The target is a protein from unclassified Elusimicrobiota annotated as containing the N-terminal domain of the type II secretion protein GspE, and the sequence used here may be just one domain of it. The site is a surface of helices and loops that includes the start of the chain and mixes hydrophobic and charged side chains. The binder, a 65-residue minibinder, lays its second helix across it.

Target sequence: MPDEICAVLFYAGLLDKDRLKSAQDTAARDGLPQNRIPQVIVDSGWATRDAVLQALAKAWYIPVGAAPAPGTPRSEFLSLDLCRKRFVLPLSSDGRRLRVACAEPLDAMAINEIRQLTGLEVEPVLLLAGEIAAALE

Starting binder: MMTKRERKIKELKIQIKEAEKILKKIKKEYEKKKKAGEDTFDIEMEYLLQIVEVKYLKLHLTLAE

Predicted complex (target, then binder):
């Protein structure tokens, strides 16, 4: 599948045609899902974390989340099994909304499951996939 | 009499249907160019960007519901 994320970053001016192909080839070779491609681009040194996340945030109207501090208390809101299943990281709540980090927009099933389990509305924020994965380890 | 929330949901559903019609049109144009042996890079990128538009609208619908 052509990479929607690469298209966003290409039109944001963060990739040229050669690097777009290289990122797509890397994802295909390593069997990576699309939400890992921003991490590949940052790790390759082609763009900064903030530049990549701001471009995606603009395209998806989802704000960039702060990189998680060690000891983020995810278990207070969602079980680790659910966080791994949905690849999300709960960050904080104001008692009405749960701020949930994700690497791409959540689908309706994920949002409704979180609403049902917590009784809270979902407020998504963007992080790099590696930031979420590290916090879930 | 519709609430503000119900009006937003209705508008989003209309926008999603329109965005999905555009996506189908772009897919047909892609298939035509592919059969003709033409360069498909630009139409592939247009297709991907329209997919993003549909995903964004559906996200907002989910958040509004």
């Amino acid at each position: 599948m052509p990479d929607e994320i690469c298209a966003v970053l290409f039109y944001a001016g963060l990739l040229d045609k050669d690097r777009l192909k290289s990122a797509q080839d890397t994802a295909a070779r390593d069997g990576l899902p699309q939400n890992r491609i921003p991490q590949v681009i940052v790790d390759s040194g082609w763009a900064t974390r903030d530049a990549v996340l701001q471009a995606l945030a603009k395209a998806w109207y989802i704000p960039v989340g702060a990189a998680p501090a060690p000891g983020t208390p995810r278990s207070e809101f969602l079980s680790l099994d659910l966080c791994r299943k949905r690849f999300v990281l709960p960050l904080s709540s104001d008692g009405r909304r749960l701020r949930v980090a994700c690497a791409e927009p959540l689908d309706a099933m994920a949002i409704n499951e979180i609403r049902q389990l917590t009784g809270l509305e979902v407020e998504p924020v963007l992080l790099l996939a590696g930031e979420i994965a590290a916090a879930l380890e | 009499m519709m609430t503000k929330r119900e009006r937003k949901i209705k508008e989003l559903k209309i926008q999603i249907k329109e965005a999905e019609k555009i996506l189908k049109k772009i897919k047909k144009e892609y298939e035509k160019k592919k059969k003709a042996g033409e360069d498909t890079f630009d139409i592939e990128m247009e297709y991907l960007l329209q997919i993003v538009e549909v995903k964004y609208l559906k996200l907002h619908l989910t958040l509004a519901e």

All structures and outcomes described here are predicted by a model, and none has been measured. Each design mutates the incumbent, meaning the best design so far, and is compared with it. Mutations always refer to the binder.

H60N is predicted to strengthen binding greatly, and this design becomes the incumbent. The binder's His60 rests against the target's Tyr61, whereas Asn60 has no lasting partner. Elsewhere, binder Lys55 and Leu59 reach target Leu106, binder Met45 trades target Phe10 for Pro2, and binder Tyr56 leaves target Trp60. Removing the ring may let the helix settle into a better position, which would explain a gain that appears away from the mutated residue.

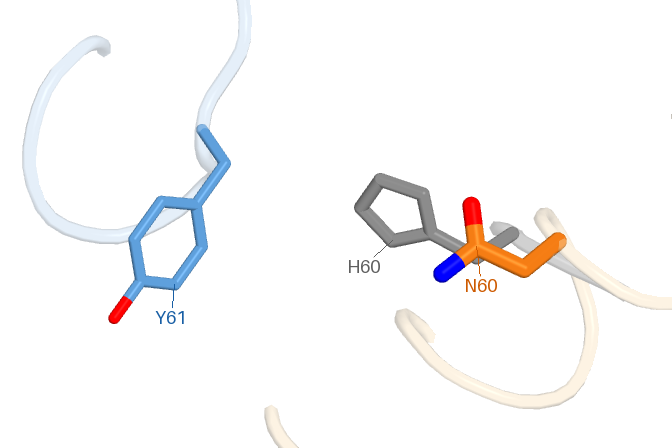
H60N beside target Tyr61, with the old side chain in gray, the new one in orange and target residues in blue. Only one of the repeated predictions is pictured each time, with dashes for its possible hydrogen bonds; only those that persist from model to model count as bonds in the text.

With D39L, predicted affinity falls steeply, and the mutation is dropped. Asp39, in a binder loop, forms a salt bridge with target Lys17. Leucine cannot pair with a charge, and the model no longer places the binder with confidence. The lost bridge may contribute, as may putting a greasy side chain in a polar loop, but there are no reliable new contacts to tell these apart.

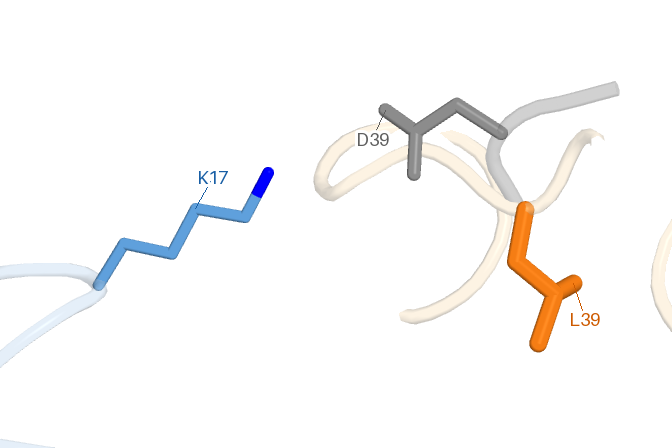
D39L near target Lys17, with the variant laid onto the incumbent's pose.

L48S and L59E together score far below the incumbent. Binder Leu48 covers target Pro2, Asp3, Glu4 and Ala7, while binder Leu59 lies against target Leu106 and Ile111. With both replaced, the binding pose becomes uncertain. Pressing a carboxylate against two aliphatic side chains is a plausible cause, although this design cannot separate that cost from the effect of the serine.

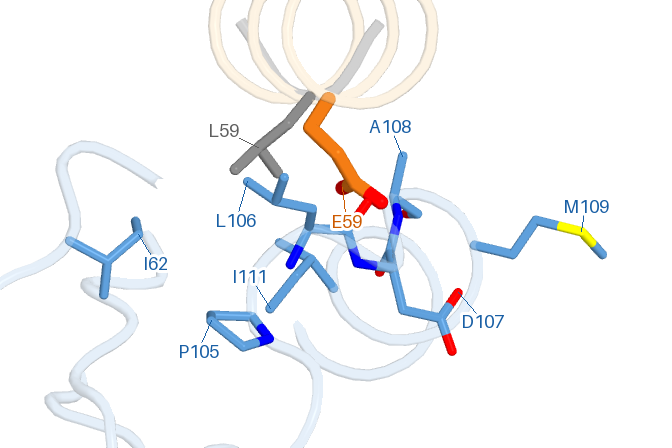
L59E among target Pro105, Leu106, Ala108 and Ile111, with the variant overlaid on the incumbent's pose.

E44G is predicted to weaken binding. The binder's Glu44 leans on the target's Met1, which glycine hardly reaches. Binder Met45 picks up target Phe10, but the bridge from binder Asp39 to target Lys17 disappears. Glycine offers no side chain to pack and tends to destabilize helices, and either property could account for the decline.

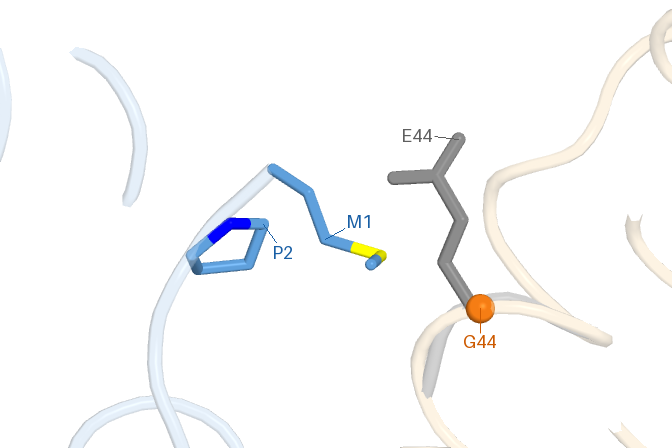
E44G next to target Met1 and Pro2.

L48H leaves predicted affinity about where it is, so the incumbent stays. Like the leucine, binder His48 contacts target Pro2, Asp3 and Glu4. It gives up target Ala7 but hydrogen bonds to the backbone of Pro2, and binder Ile51 now meets target Glu4. The polar bond seems to make up for the lost packing, which suggests that this position need not be hydrophobic.

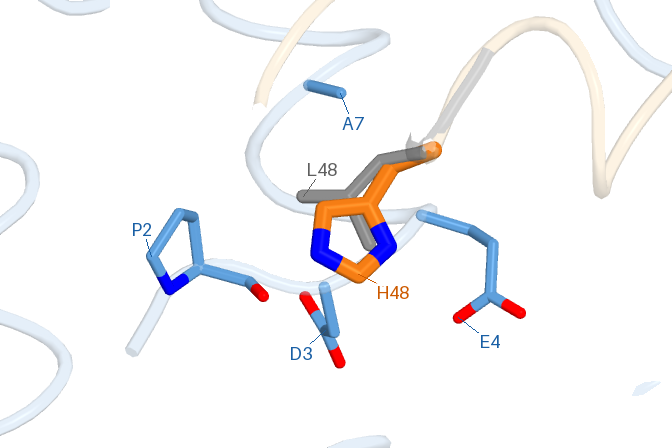
L48H with target Pro2, Asp3, Glu4 and Ala7.

For F41Y, predicted affinity is much lower. Binder Phe41 sits against target Phe10, Lys17 and Leu20, and tyrosine keeps only the first two. The salt bridge from binder Asp39 to target Lys17 also goes, while binder Tyr56 regains target Trp60. The only chemical difference is a hydroxyl, so the likely problem is a polar tip that keeps the ring from seating against the target's Leu20.

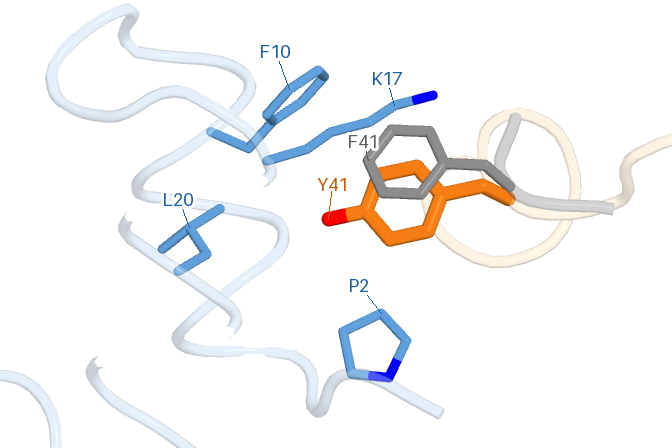
F41Y among target Pro2, Phe10, Lys17 and Leu20.

E46L is predicted to be harmless but brings no gain, and it is not kept. Glutamate and leucine at this binder position both merely graze target Tyr11. Added hydrophobicity presumably does little when the side chain has almost nothing to bury itself against.

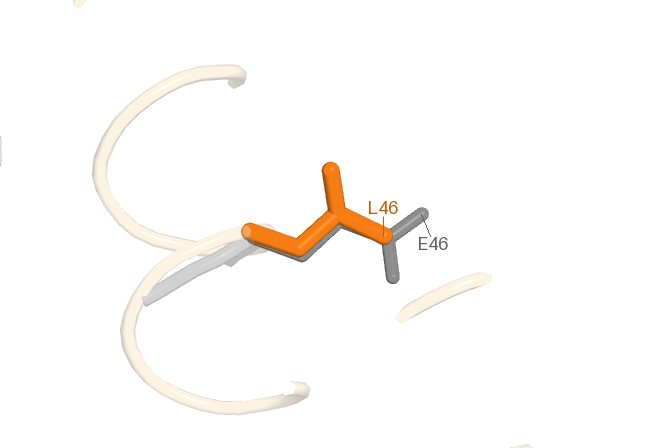
E46L, with no target residue near enough to be drawn.

Predicted affinity rises with Y56R, which is carried forward. Binder Tyr56 contacts target Tyr61 and Leu106, and arginine keeps both while adding Trp60. Its long chain and flat, positively charged end are well suited to lying against aromatic rings, which may explain the gain. The bridge between binder Asp39 and target Lys17 is lost here too, so a design can evidently improve without it.

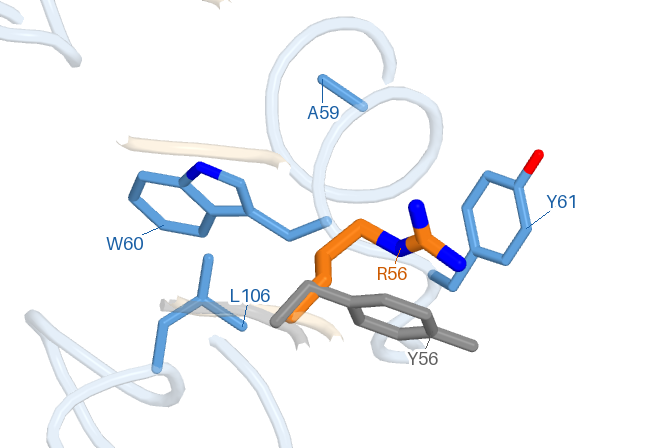
Y56R with target Ala59, Trp60, Tyr61 and Leu106.

The combination of M45L and L48N scores above the incumbent and replaces it. Binder Met45 touches target Pro2, Ala7 and Tyr11, whereas Leu45 settles on Ala7 and Phe10. Binder Asn48 keeps the leucine's contacts with target Asp3 and Glu4, loses Ala7, and hydrogen bonds to the backbone of Pro2. Around them, binder Phe41 and Glu44 gain target Pro2 and binder Ile51 gains target Glu4, though binder Arg56 loses target Leu106. A closer fit around the start of the target chain may be responsible, but neither mutation can be credited alone.

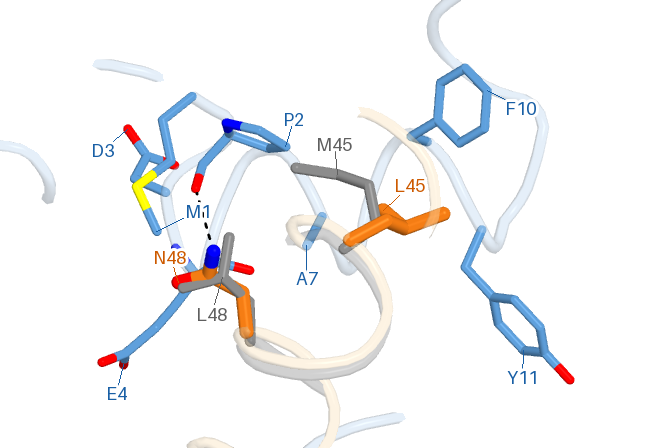
M45L and L48N facing target Pro2, Asp3, Glu4, Ala7, Phe10 and Tyr11.

E44Q makes no appreciable difference to predicted affinity and is set aside. Binder Gln44 lies on target Met1 and Pro2 just as the glutamate does. Taken with the glycine result, this suggests that having a side chain here matters more than its charge.

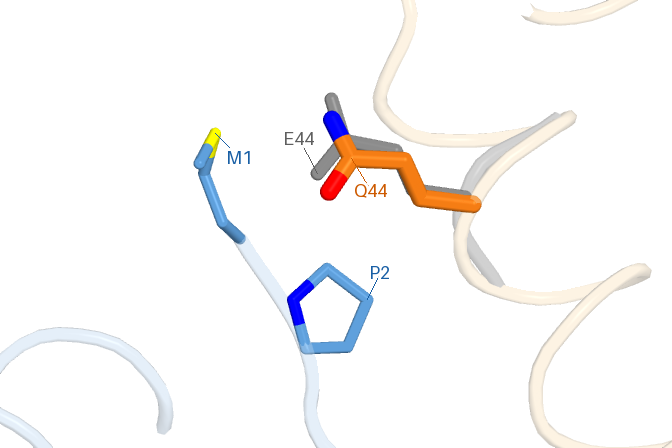
E44Q against target Met1 and Pro2.

A design with L49V and E65D scores level with the incumbent, which remains in place. Binder Leu49 spans target Ala7, Val8 and Tyr11. The shorter valine reaches only Tyr11, while binder Leu45 adds target Pro2 and Tyr11. At the binder's C-terminus, Glu65 just brushes target Arg115, and Asp65 makes a backbone hydrogen bond with it. These small gains and losses may simply cancel.

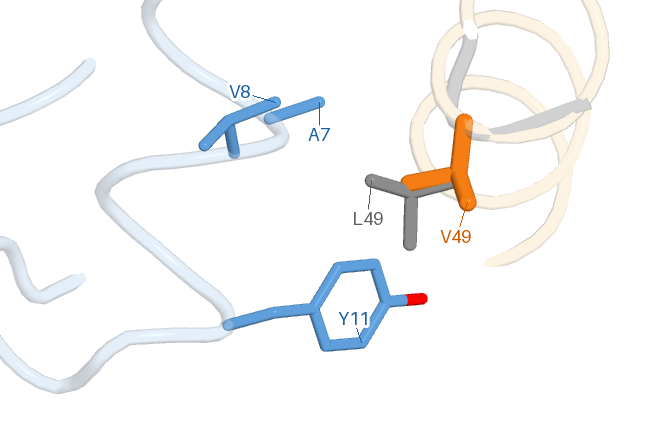
L49V beside target Ala7, Val8 and Tyr11.

L59F is predicted to be harmful. Binder Leu59 fits against target Leu106 and Ile111, and phenylalanine extends that footprint to Pro105, Ala108 and Pro124. Its neighbors shift, however: binder Lys55 loses target Leu106, and binder Thr62 moves from target Asn112 to Ala108. The ring probably takes up more room than the patch comfortably allows, so touching more residues does not mean a better fit.

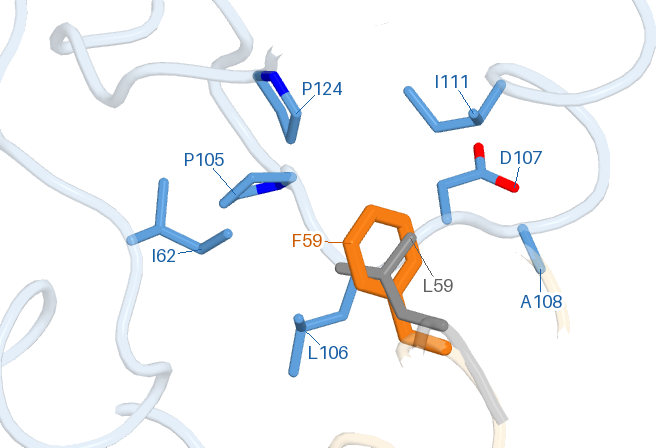
L59F among target Pro105, Leu106, Ala108, Ile111 and Pro124.

With N48D and K55I, predicted affinity holds steady, and neither is adopted. The hydrogen bond from binder position 48 moves from the backbone of target Pro2 to that of Asp3. Binder Lys55 contacts target Leu106 and forms a salt bridge with target Glu4, and isoleucine exchanges both for Pro105. Binder Val52 gains target Val8 and Ala59, binder Leu59 moves from target Leu106 and Ile111 to Ile62, and binder Phe41 leaves target Pro2. New hydrophobic contacts may offset the missing bridge in this rearranged interface.

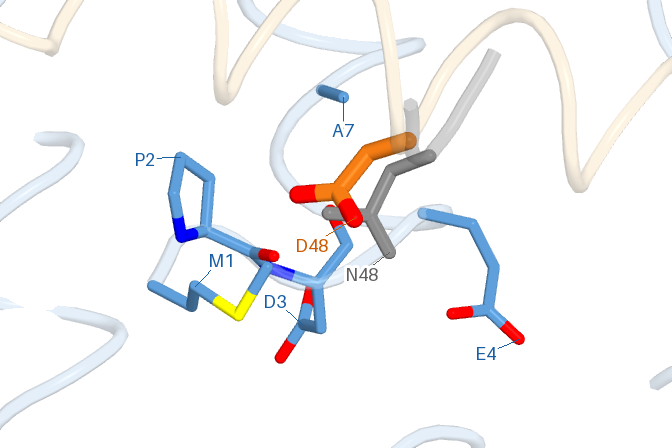
N48D near target Pro2, Asp3 and Glu4.

Predicted affinity falls when D39E is paired with F41Y. Binder Asp39 is by now only marginally in touch with target Lys17, and glutamate makes no stable contact. Binder Phe41 contacts target Pro2, Phe10, Lys17 and Leu20, but tyrosine loses the hydrophobic Phe10 and Leu20. Since F41Y also scores poorly alone, it is the likelier cause, though D39E may contribute.

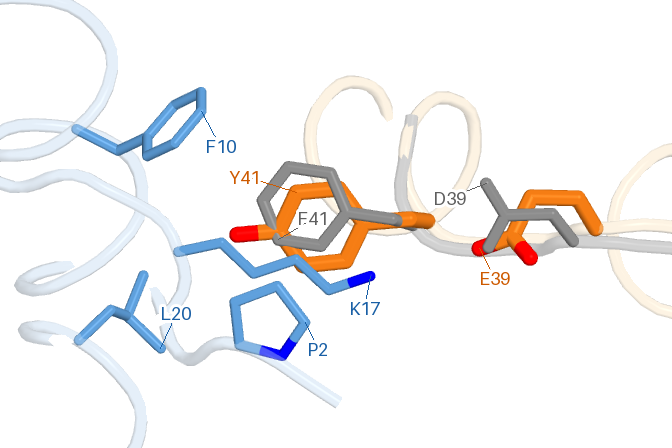
D39E and F41Y with target Pro2, Phe10, Lys17 and Leu20.

L45Y is predicted to weaken binding severely. Binder Leu45 contacts target Ala7 and Phe10, and tyrosine reaches Pro2 and Leu20 as well. At the same time, binder Phe41 loses target Pro2 and binder Ile51 loses target Glu4. The large ring appears to crowd the space used by binder Phe41, and it may also bring a hydroxyl into nonpolar surroundings.

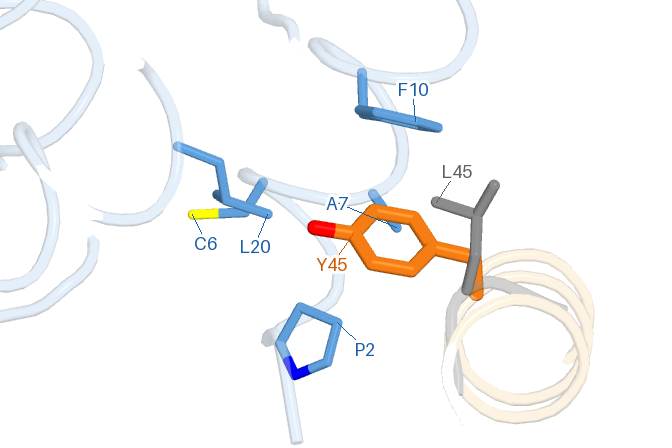
L45Y among target Pro2, Cys6, Ala7, Phe10 and Leu20.

E44I with L49V is predicted to be neutral, and the incumbent stands. Binder Ile44 keeps the glutamate's contacts with target Met1 and Pro2, another sign that charge is dispensable there. Binder Val49 again lets go of target Ala7 and Val8 while holding Tyr11. Binder Leu45 again spreads to target Pro2 and Tyr11, perhaps compensating.

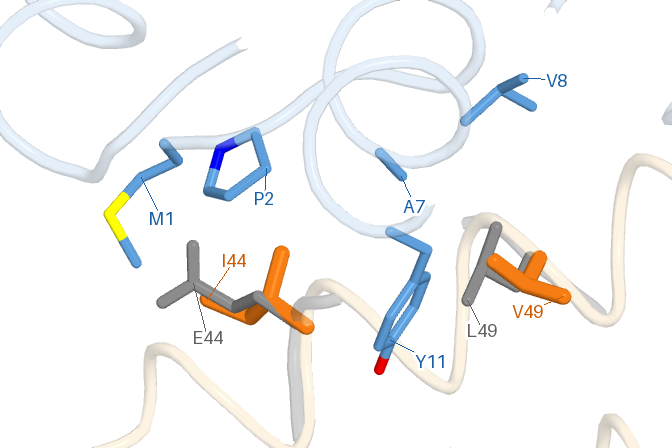
E44I and L49V with target Met1, Pro2, Ala7, Val8 and Tyr11.

F41W and L49M together score on a par with the incumbent and are not retained. Binder Trp41 preserves the phenylalanine's contacts with target Pro2, Phe10, Lys17 and Leu20, and binder Met49 preserves the leucine's with target Ala7, Val8 and Tyr11. Binder Leu45 gains target Pro2 and Tyr11, while binder Ile51 loses target Glu4. That a larger ring is accepted here points to tyrosine's hydroxyl, more than its size, as the trouble at position 41.

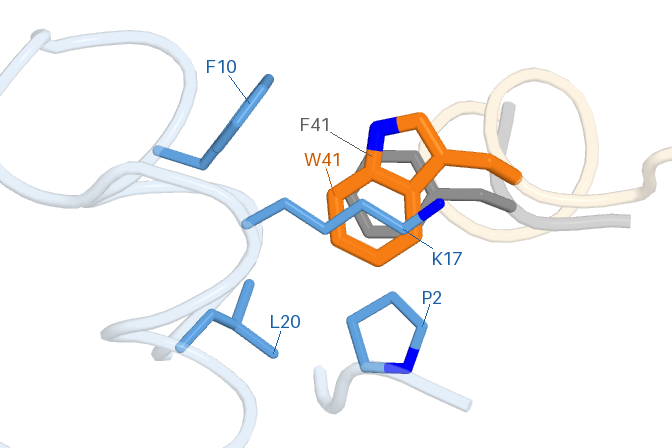
F41W among target Pro2, Phe10, Lys17 and Leu20.

Predicted affinity is essentially unchanged by N48F, so asparagine stays. Binder Phe48 gives up the hydrogen bond to the backbone of target Pro2 and instead covers Pro2, Asp3 and Glu4, while binder Glu44 loses target Met1. Packing and hydrogen bonding seem roughly interchangeable at this position.

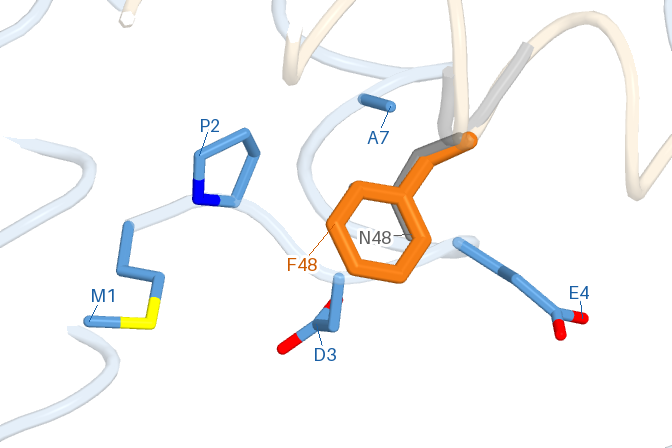
N48F against target Pro2, Asp3 and Glu4.

The best design overall carries M45L, L48N, Y56R and H60N. It scores far above the starting binder, and its interface is predicted with confidence.

Final binder: MMTKRERKIKELKIQIKEAEKILKKIKKEYEKKKKAGEDTFDIELEYNLQIVEVKRLKLNLTLAE

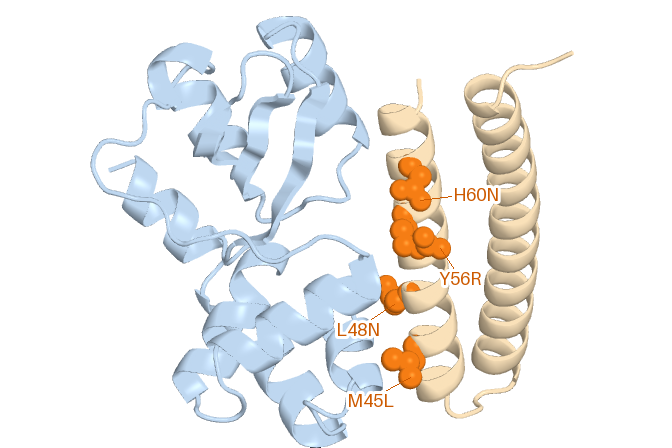
The final complex, with the target in pale blue, the binder in pale orange and the side chains that differ from the start as orange spheres.

For this target, the predictions favor a helix with well-fitted hydrophobic side chains at binder positions 41, 45 and 59. Position 41 suits phenylalanine, or apparently tryptophan, against target Pro2, Phe10, Lys17 and Leu20. Position 45 suits leucine over target Ala7 and Phe10, and position 59 suits leucine against target Leu106 and Ile111. Between them, arginine is preferred to tyrosine at binder position 56, facing target Trp60 and Tyr61, and asparagine is preferred to histidine at 60, although it makes no steady contact.

The predictions allow more freedom elsewhere. Binder position 44 takes charged, polar or aliphatic side chains beside target Met1 and Pro2, position 48 can either pack on the start of the target chain or hydrogen bond to it, and position 49 accepts leucine, valine or methionine against target Tyr11. Binder Ile51, Val52 and Lys55 gather around target Glu4, though the lysine's salt bridge appears replaceable, and binder Thr62 meets target Asn112 and Arg115. The substitutions the predictions disfavor in the binder are tyrosine at 41 or 45, phenylalanine at 59, glycine at 44, leucine at 39, and serine at 48 combined with glutamate at 59.